Remodelling a nanobody surface against an SRPBCC family protein

Our target is an SRPBCC family protein from Pseudomonadota.
Target sequence: MSQQRIDVVQEFRKPVEEVFAYLADHNNLTKVFGIPVKRVRDGQGDVNGVGSVRSMGFAPLAVEETVVGVVQNQSIDYEITRGGGPLKNHHGRLTFTKTASGSRVQWSITFESPLPVVGTVVRQVLKQGLSMGLRKIA
Starting binder, a nanobody numbered straight along its chain: QVKLEESGGGLVQAGGSLRLSCAASGRTFSLYDVGWFRQTPGKERELVAAILGGDSSTHYADSVKGRFTISRDNAKSTVYLQMNSLKPEDTAVYYCAAQLWDIIFLYWGPGTQVTVSS

This is the structural model for those sequences.
């Protein structure tokens, strides 16, 4: 198994609370990824919080991701819980930081691939897509 | 990055057949899930058929089951849609699209027109 890591950083001229609220809402991720994204299970106490699930893409190609951790205005952690093909141990983390001119988001993704070349292609495609998606909403 | 191009569209009489091709450029096309979609004016794109990367599992919309067959030739980096027993209702622009499984970023071709006359 080959380990892969992606880190994408995007600066925003918006308060950290605004950027966090936007990206924490599963349904807003459609504008980041350019595909259908919808919440299919509510979280405990907060519909977008821990335990909430989003479906991403077109059935039957859709992937489900579950929020596994939230620290308000600081971080969101999630994992693929349906789909993802041959990749294993996928974990995503958004980290939110206040800056002098607004805020910064770091989007980190780790996963394992059975073949190094497969992992490299996936990493490059995902990094490009996340960078482009975050710029669109900045 | 994957670039896709559809071909094989055209005018055909009802009951006829066409074979659409989705040719890809780029590395590792066999890893991608590929879907054929269609769109008529004023309507959203609908998934017609999909073939998954890895195990090549196939999926079909109910409206085309038994008439359409999706297949792939990874050596040629091409996915095919064989369309038999065509109906006027199948008239649309047909698009192919590709994605990697845990990354929901579809790459689209420019589309090919299929017109089925009655």
Nobody has measured binding here: every structure and every outcome I describe is computed by a structure prediction model.

The first mutant carries D102→G and L106→I, both in the binder's CDR3. When the pair is introduced into the best design so far, predicted binding to the target holds steady, so the starting design stays. D102 packs on target I80; G102 only grazes M56, G57, L61 and V63. I106 keeps L106's contacts with target I35 and F58, probably because the two side chains are similar in size and greasiness. Nearby, binder F105 gains V125 but loses F33 and L130.

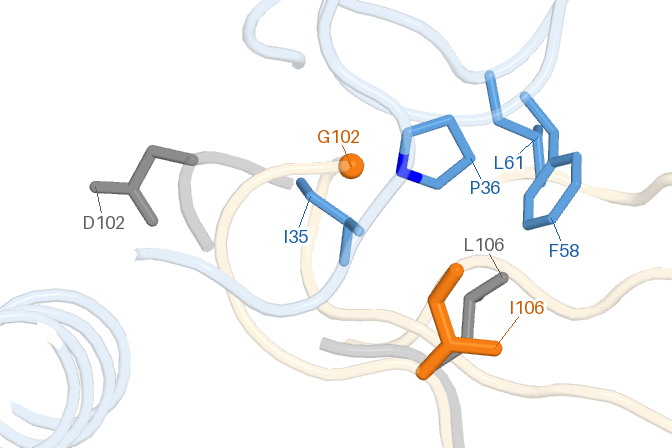
Mutations D102→G and L106→I near target residues I35, P36, F58 and L61, with the old side chains gray, the new ones orange and the target's residues blue. Here and below, any dashes link polar atoms that lie close in one sampled model; the text goes by what most predictions agree on, which may be fewer bonds.

Next come two CDR1 mutations, T28→P and Y32→K. Against the target, this mutant is predicted to perform worse than the best design so far, and it is set aside. In the parent, T28 packs on target V121, and Y32 lightly touches V121 and V125. The model cannot place the mutant reliably, so its new contacts are unknown. A charged lysine facing two valines is a plausible problem, but the two mutations are not separated.

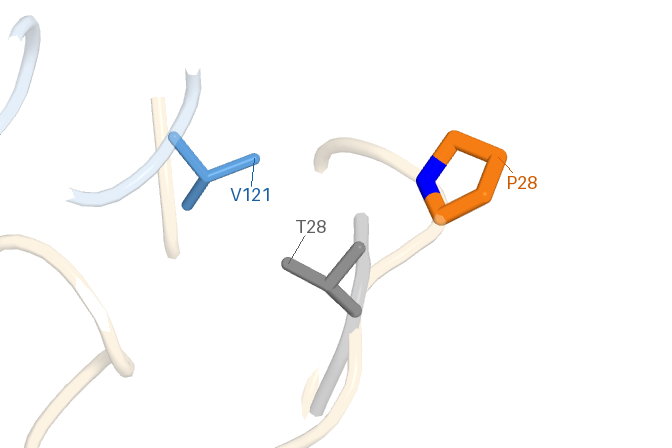
The T28→P mutation beside target V121.

Now L31→F in CDR1 together with L100→Y in CDR3. This mutant is likely to bind the target less avidly than the best design so far, by the model's reckoning, and is dropped. L31 packs on target V118 and L100 on V122, both on a helix. Both replacements are bulkier, so crowding is a reasonable guess, but without a trustworthy pose we cannot say which one hurts.

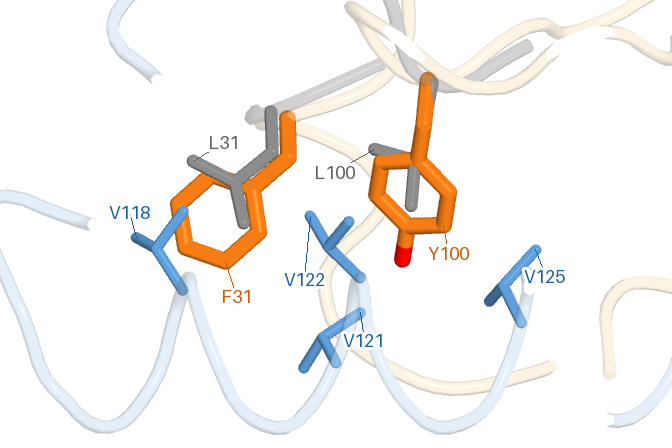
Mutations L100→Y and L31→F near target V118, V121, V122 and V125.

Here L31→S is made alone. If it is introduced, the predicted verdict for binding is impairment, and L31 stays. This time the loss belongs to one position. Leucine packs on target V118; serine is smaller and polar, so it probably gives that valine less greasy surface to rest against. The mutant's pose is again too uncertain to show what serine does instead.

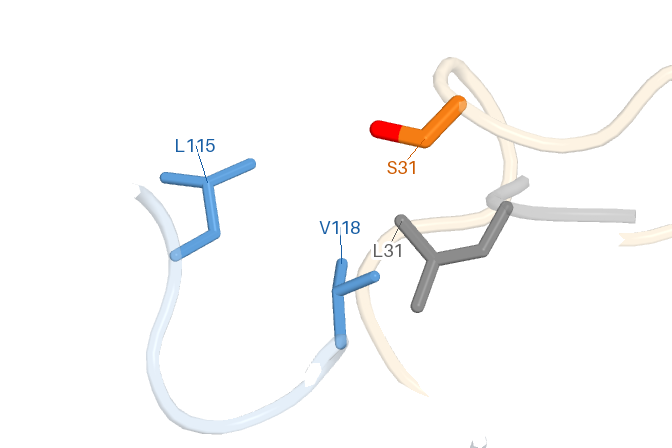
The L31→S mutation near target L115 and V118.

The next mutant pairs L31→P with L106→G. Predicted binding affinity turns out lower, and neither mutation is kept. L31 has its contact with target V118, while L106 packs on I35 and F58 in the target's loops. Glycine has no side chain to fill that second spot, which may contribute. The pose is unreliable and the mutations came together, so the blame stays shared.

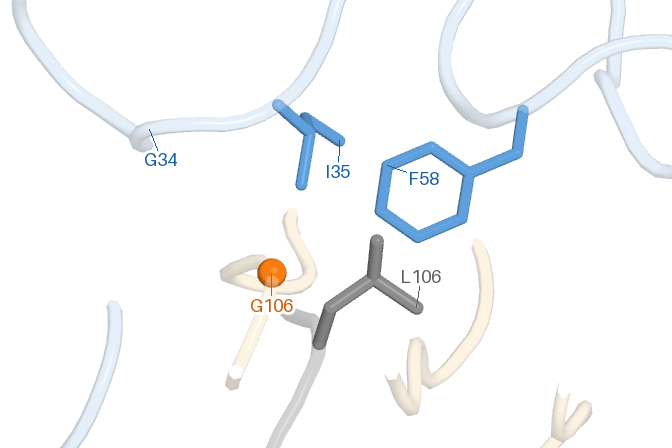
The L106→G mutation near target G34, I35 and F58.

Now L52→R in CDR2 with L106→W in CDR3. Under this pair, the affinity of this binder is predicted to move upward, and both mutations are carried forward. R52 still packs on target L61, as L52 did. W106 keeps I35 and F58 and adds L61, although binder Q99 stops packing on that leucine. The larger aromatic surface of tryptophan plausibly helps, but the arginine's share is not isolated.

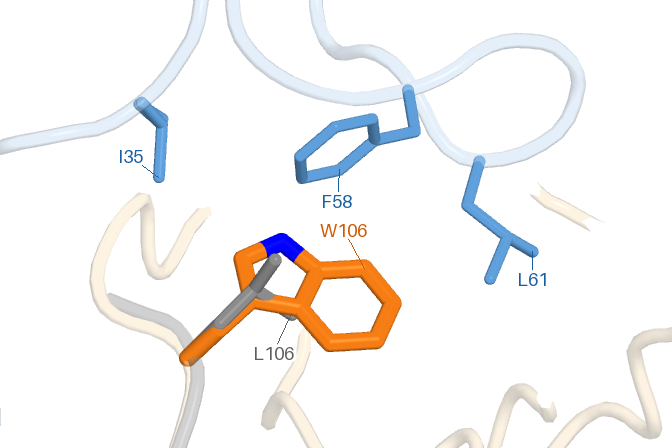
The L106→W mutation among target I35, F58 and L61.

From this new parent we take R52→G and I103→L. When they are introduced into the best design so far, predicted binding to the target declines, so R52 and I103 stay. G52 has no steady contact with the target, whereas R52 packs on L61. L103 keeps V122 but exchanges L126 for L87. Losing the whole side chain at 52 is the likelier cause, though the pair leaves that open.

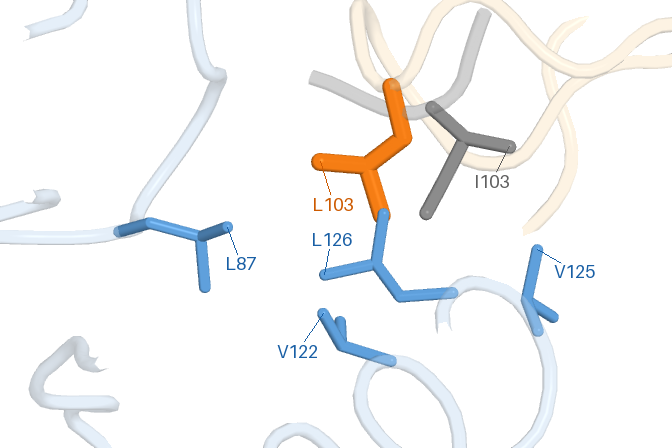
The I103→L mutation near target L87, V122, V125 and L126.

Next, L31→Y and L100→M. Against the target, this mutant is predicted to perform on a par with the best design so far, which remains unchanged. Y31 packs on target V118, which L31 only brushes in this parent. M100 holds V121 and V122 and adds V118. Both newcomers can offer greasy surface to the valines, yet the extra contacts bring no predicted gain.

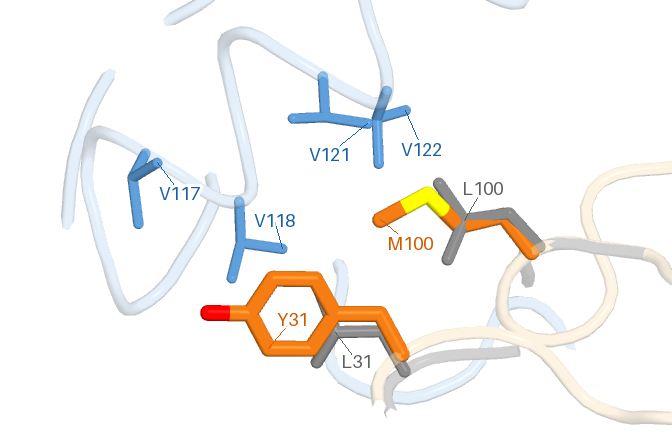
Mutations L100→M and L31→Y near target V117, V118, V121 and V122.

D33→G, in CDR1, is tried alone. This mutant is likely to bind the target less avidly than the best design so far, according to the prediction, and D33 is retained. The aspartate makes only a light contact with target L61, and glycine makes no steady contact at all. Removing the side chain, and perhaps loosening the loop, may explain the loss.

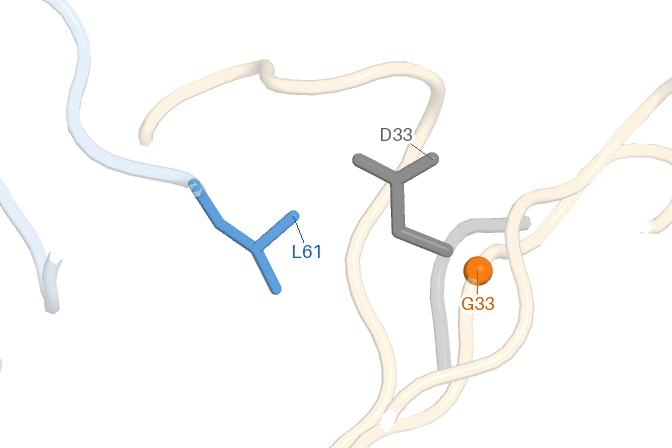
The D33→G mutation beside target L61.

Two CDR3 mutations follow, D102→K and Y107→V. If they are introduced, the predicted verdict for binding is impairment, and the parent is kept. K102 actually packs on target G84, where D102 only skims V63 and G84. V107, however, loses Y107's light touch on V125. The smaller side chain may simply fall short, but the reversed charge at 102 could matter too.

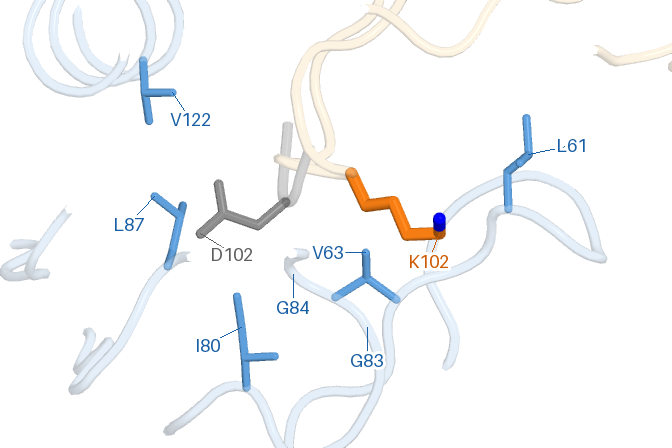
The D102→K mutation near target L61, V63, I80, G83, G84, L87 and V122.

Now T28→N with W101→D. Predicted binding affinity turns out unchanged, and neither mutation is adopted. N28 brushes target V121 just as T28 does. W101 packs on P86 and V118; D101 keeps only P86. Meanwhile the side chain of binder D102 gains a hydrogen bond to the backbone of target G85, which may offset the lost tryptophan surface.

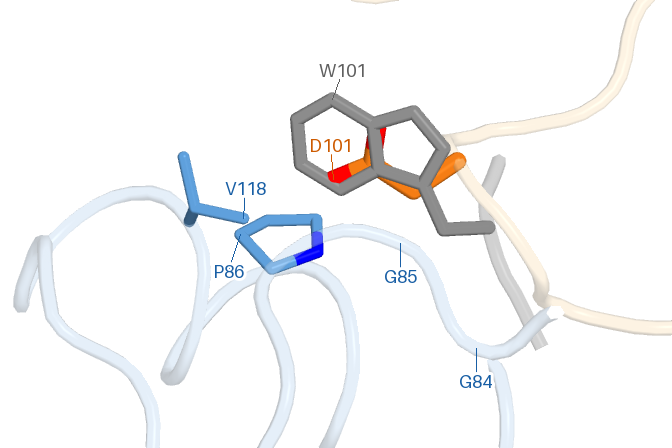
The W101→D mutation near target G84, G85, P86 and V118.

At the same CDR1 position we now make T28→F, alone. Under this mutation, the affinity of this binder is predicted to move upward, and F28 is carried forward. T28 scarcely meets target V121, while F28 packs on both V117 and V121. A large, greasy aromatic ring suits a valine-lined helix far better than a small polar threonine, and here the gain belongs to one mutation.

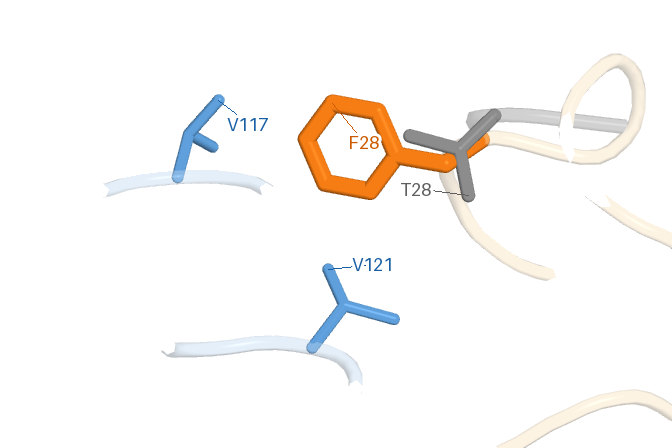
The T28→F mutation near target V117 and V121.

The next mutant changes two CDR3 neighbours, I103→V and I104→P. When they are introduced into the best design so far, predicted binding to the target improves by a large margin, and both are carried forward. V103 keeps L126 and takes V122 in place of L87. P104 keeps F33 and M56 but gives up I35 and V63. Elsewhere, binder F28 and L100 gain V118, and W101 gains P114. Proline's restricted backbone may help hold the loop in a favorable shape, but the contacts cannot prove that or divide the credit.

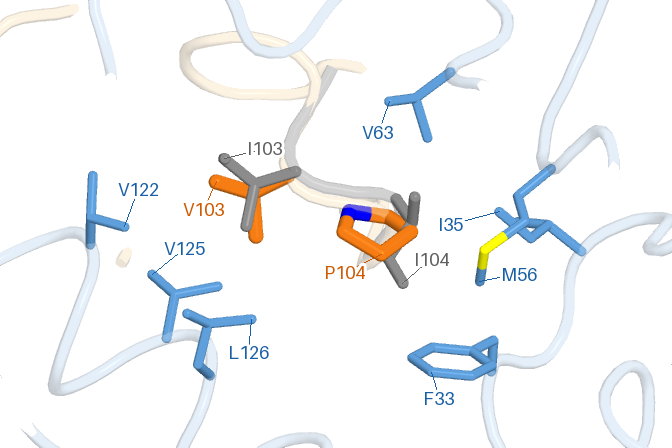
Mutations I104→P and I103→V near target F33, I35, M56, V63, V122, V125 and L126.

We return to CDR1 with L31→D alone. Against the target, this mutant is predicted to perform on a par with the best design so far, and L31 stays. L31 packs on target V118, and D31 only grazes it. A charged side chain gains little from a valine, so the level result is a surprise; perhaps F28, now also packing on V118, covers for it.

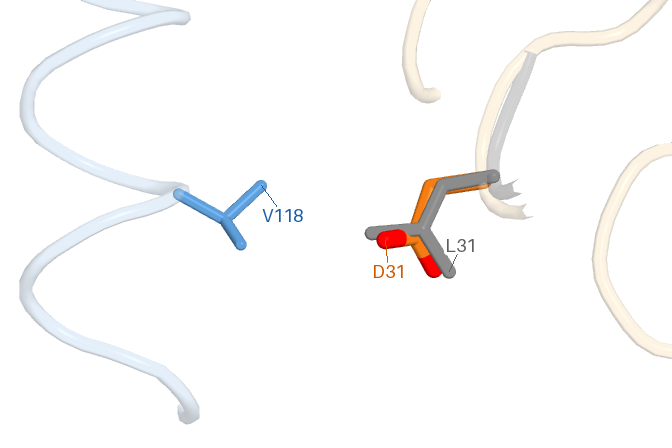
The L31→D mutation beside target V118.

D33→N is next, again alone. This mutant is likely to bind the target about as well as the best design so far, in the model's view, and D33 remains. N33 packs on target L61 as D33 does, probably because the two side chains are nearly the same size. Binder Q99 loses its side-chain hydrogen bond to L61's backbone, without a visible penalty.

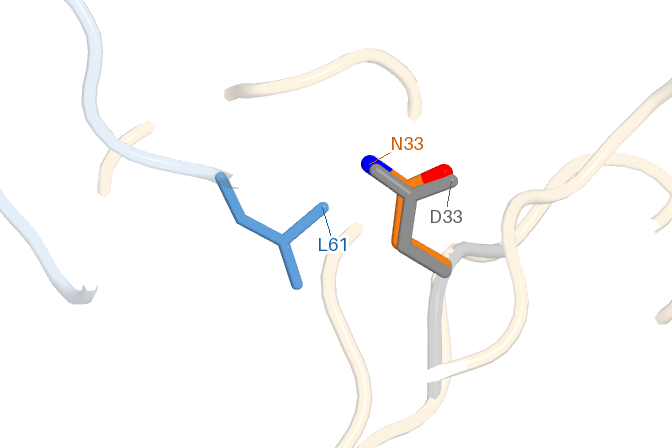
The D33→N mutation beside target L61.

Now D33→N joins D102→G. If both are introduced, the predicted verdict for binding is no change, and the parent is kept. N33 still packs on target L61. D102's side chain hydrogen-bonds to the backbones of G84 and G85; G102 instead makes a backbone-to-backbone bond with G83. Binder W101 gains G84 and G85, and L100 gains V125. Against that, F28 and L100 lose V118, and Q99 loses its bond to L61. Gains and losses seem to balance.

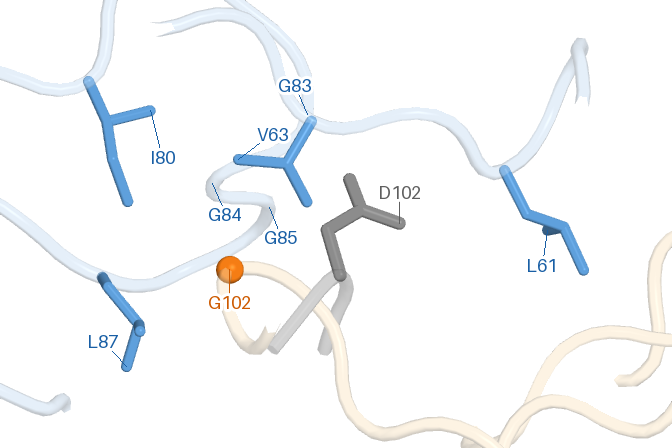
The D102→G mutation near target L61, V63, I80, G83, G84, G85 and L87.

So the overall best is the mutant that brought in V103 and P104, which also carries F28, R52 and W106. It is predicted to bind far better than the starting design.
Final binder: QVKLEESGGGLVQAGGSLRLSCAASGRFFSLYDVGWFRQTPGKERELVAAIRGGDSSTHYADSVKGRFTISRDNAKSTVYLQMNSLKPEDTAVYYCAAQLWDVPFWYWGPGTQVTVSS

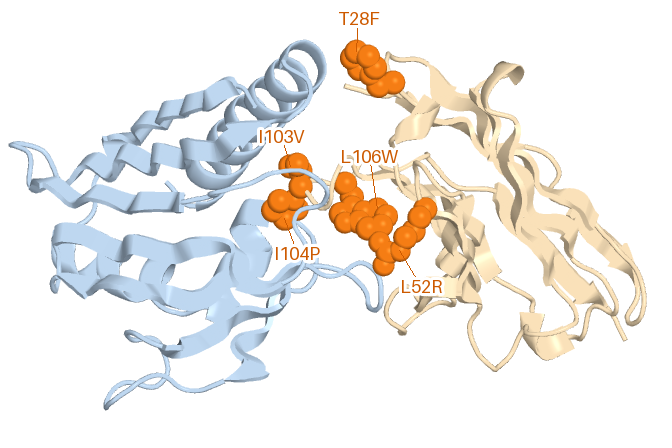
The whole final complex, with the target pale blue, the binder pale orange, and the side chains that differ from the start shown as orange spheres.

What does this target want from a binder? The predictions favor greasy surface against the helix valines V117, V118, V121 and V122. Position 28 wants a large aromatic, and F28 earned that alone. L100 serves the same helix, and methionine there looks tolerable. At 31, leucine is the safe choice: serine hurt in the starting design, yet aspartate was neutral once F28 was present.

Around the loop residues I35, F58 and L61, position 106 favors a broad aromatic such as tryptophan, and glycine is best avoided, though both were tested in pairs. R52 packs on L61 and bonds through its side chain to P60's backbone; stripping it to glycine looks risky, with the same caveat. Position 33 needs a side chain, D or N, not glycine.

At 103 and 104, keep valine and proline together, since only the pair was tested. Position 102 tolerates glycine, while lysine is doubtful.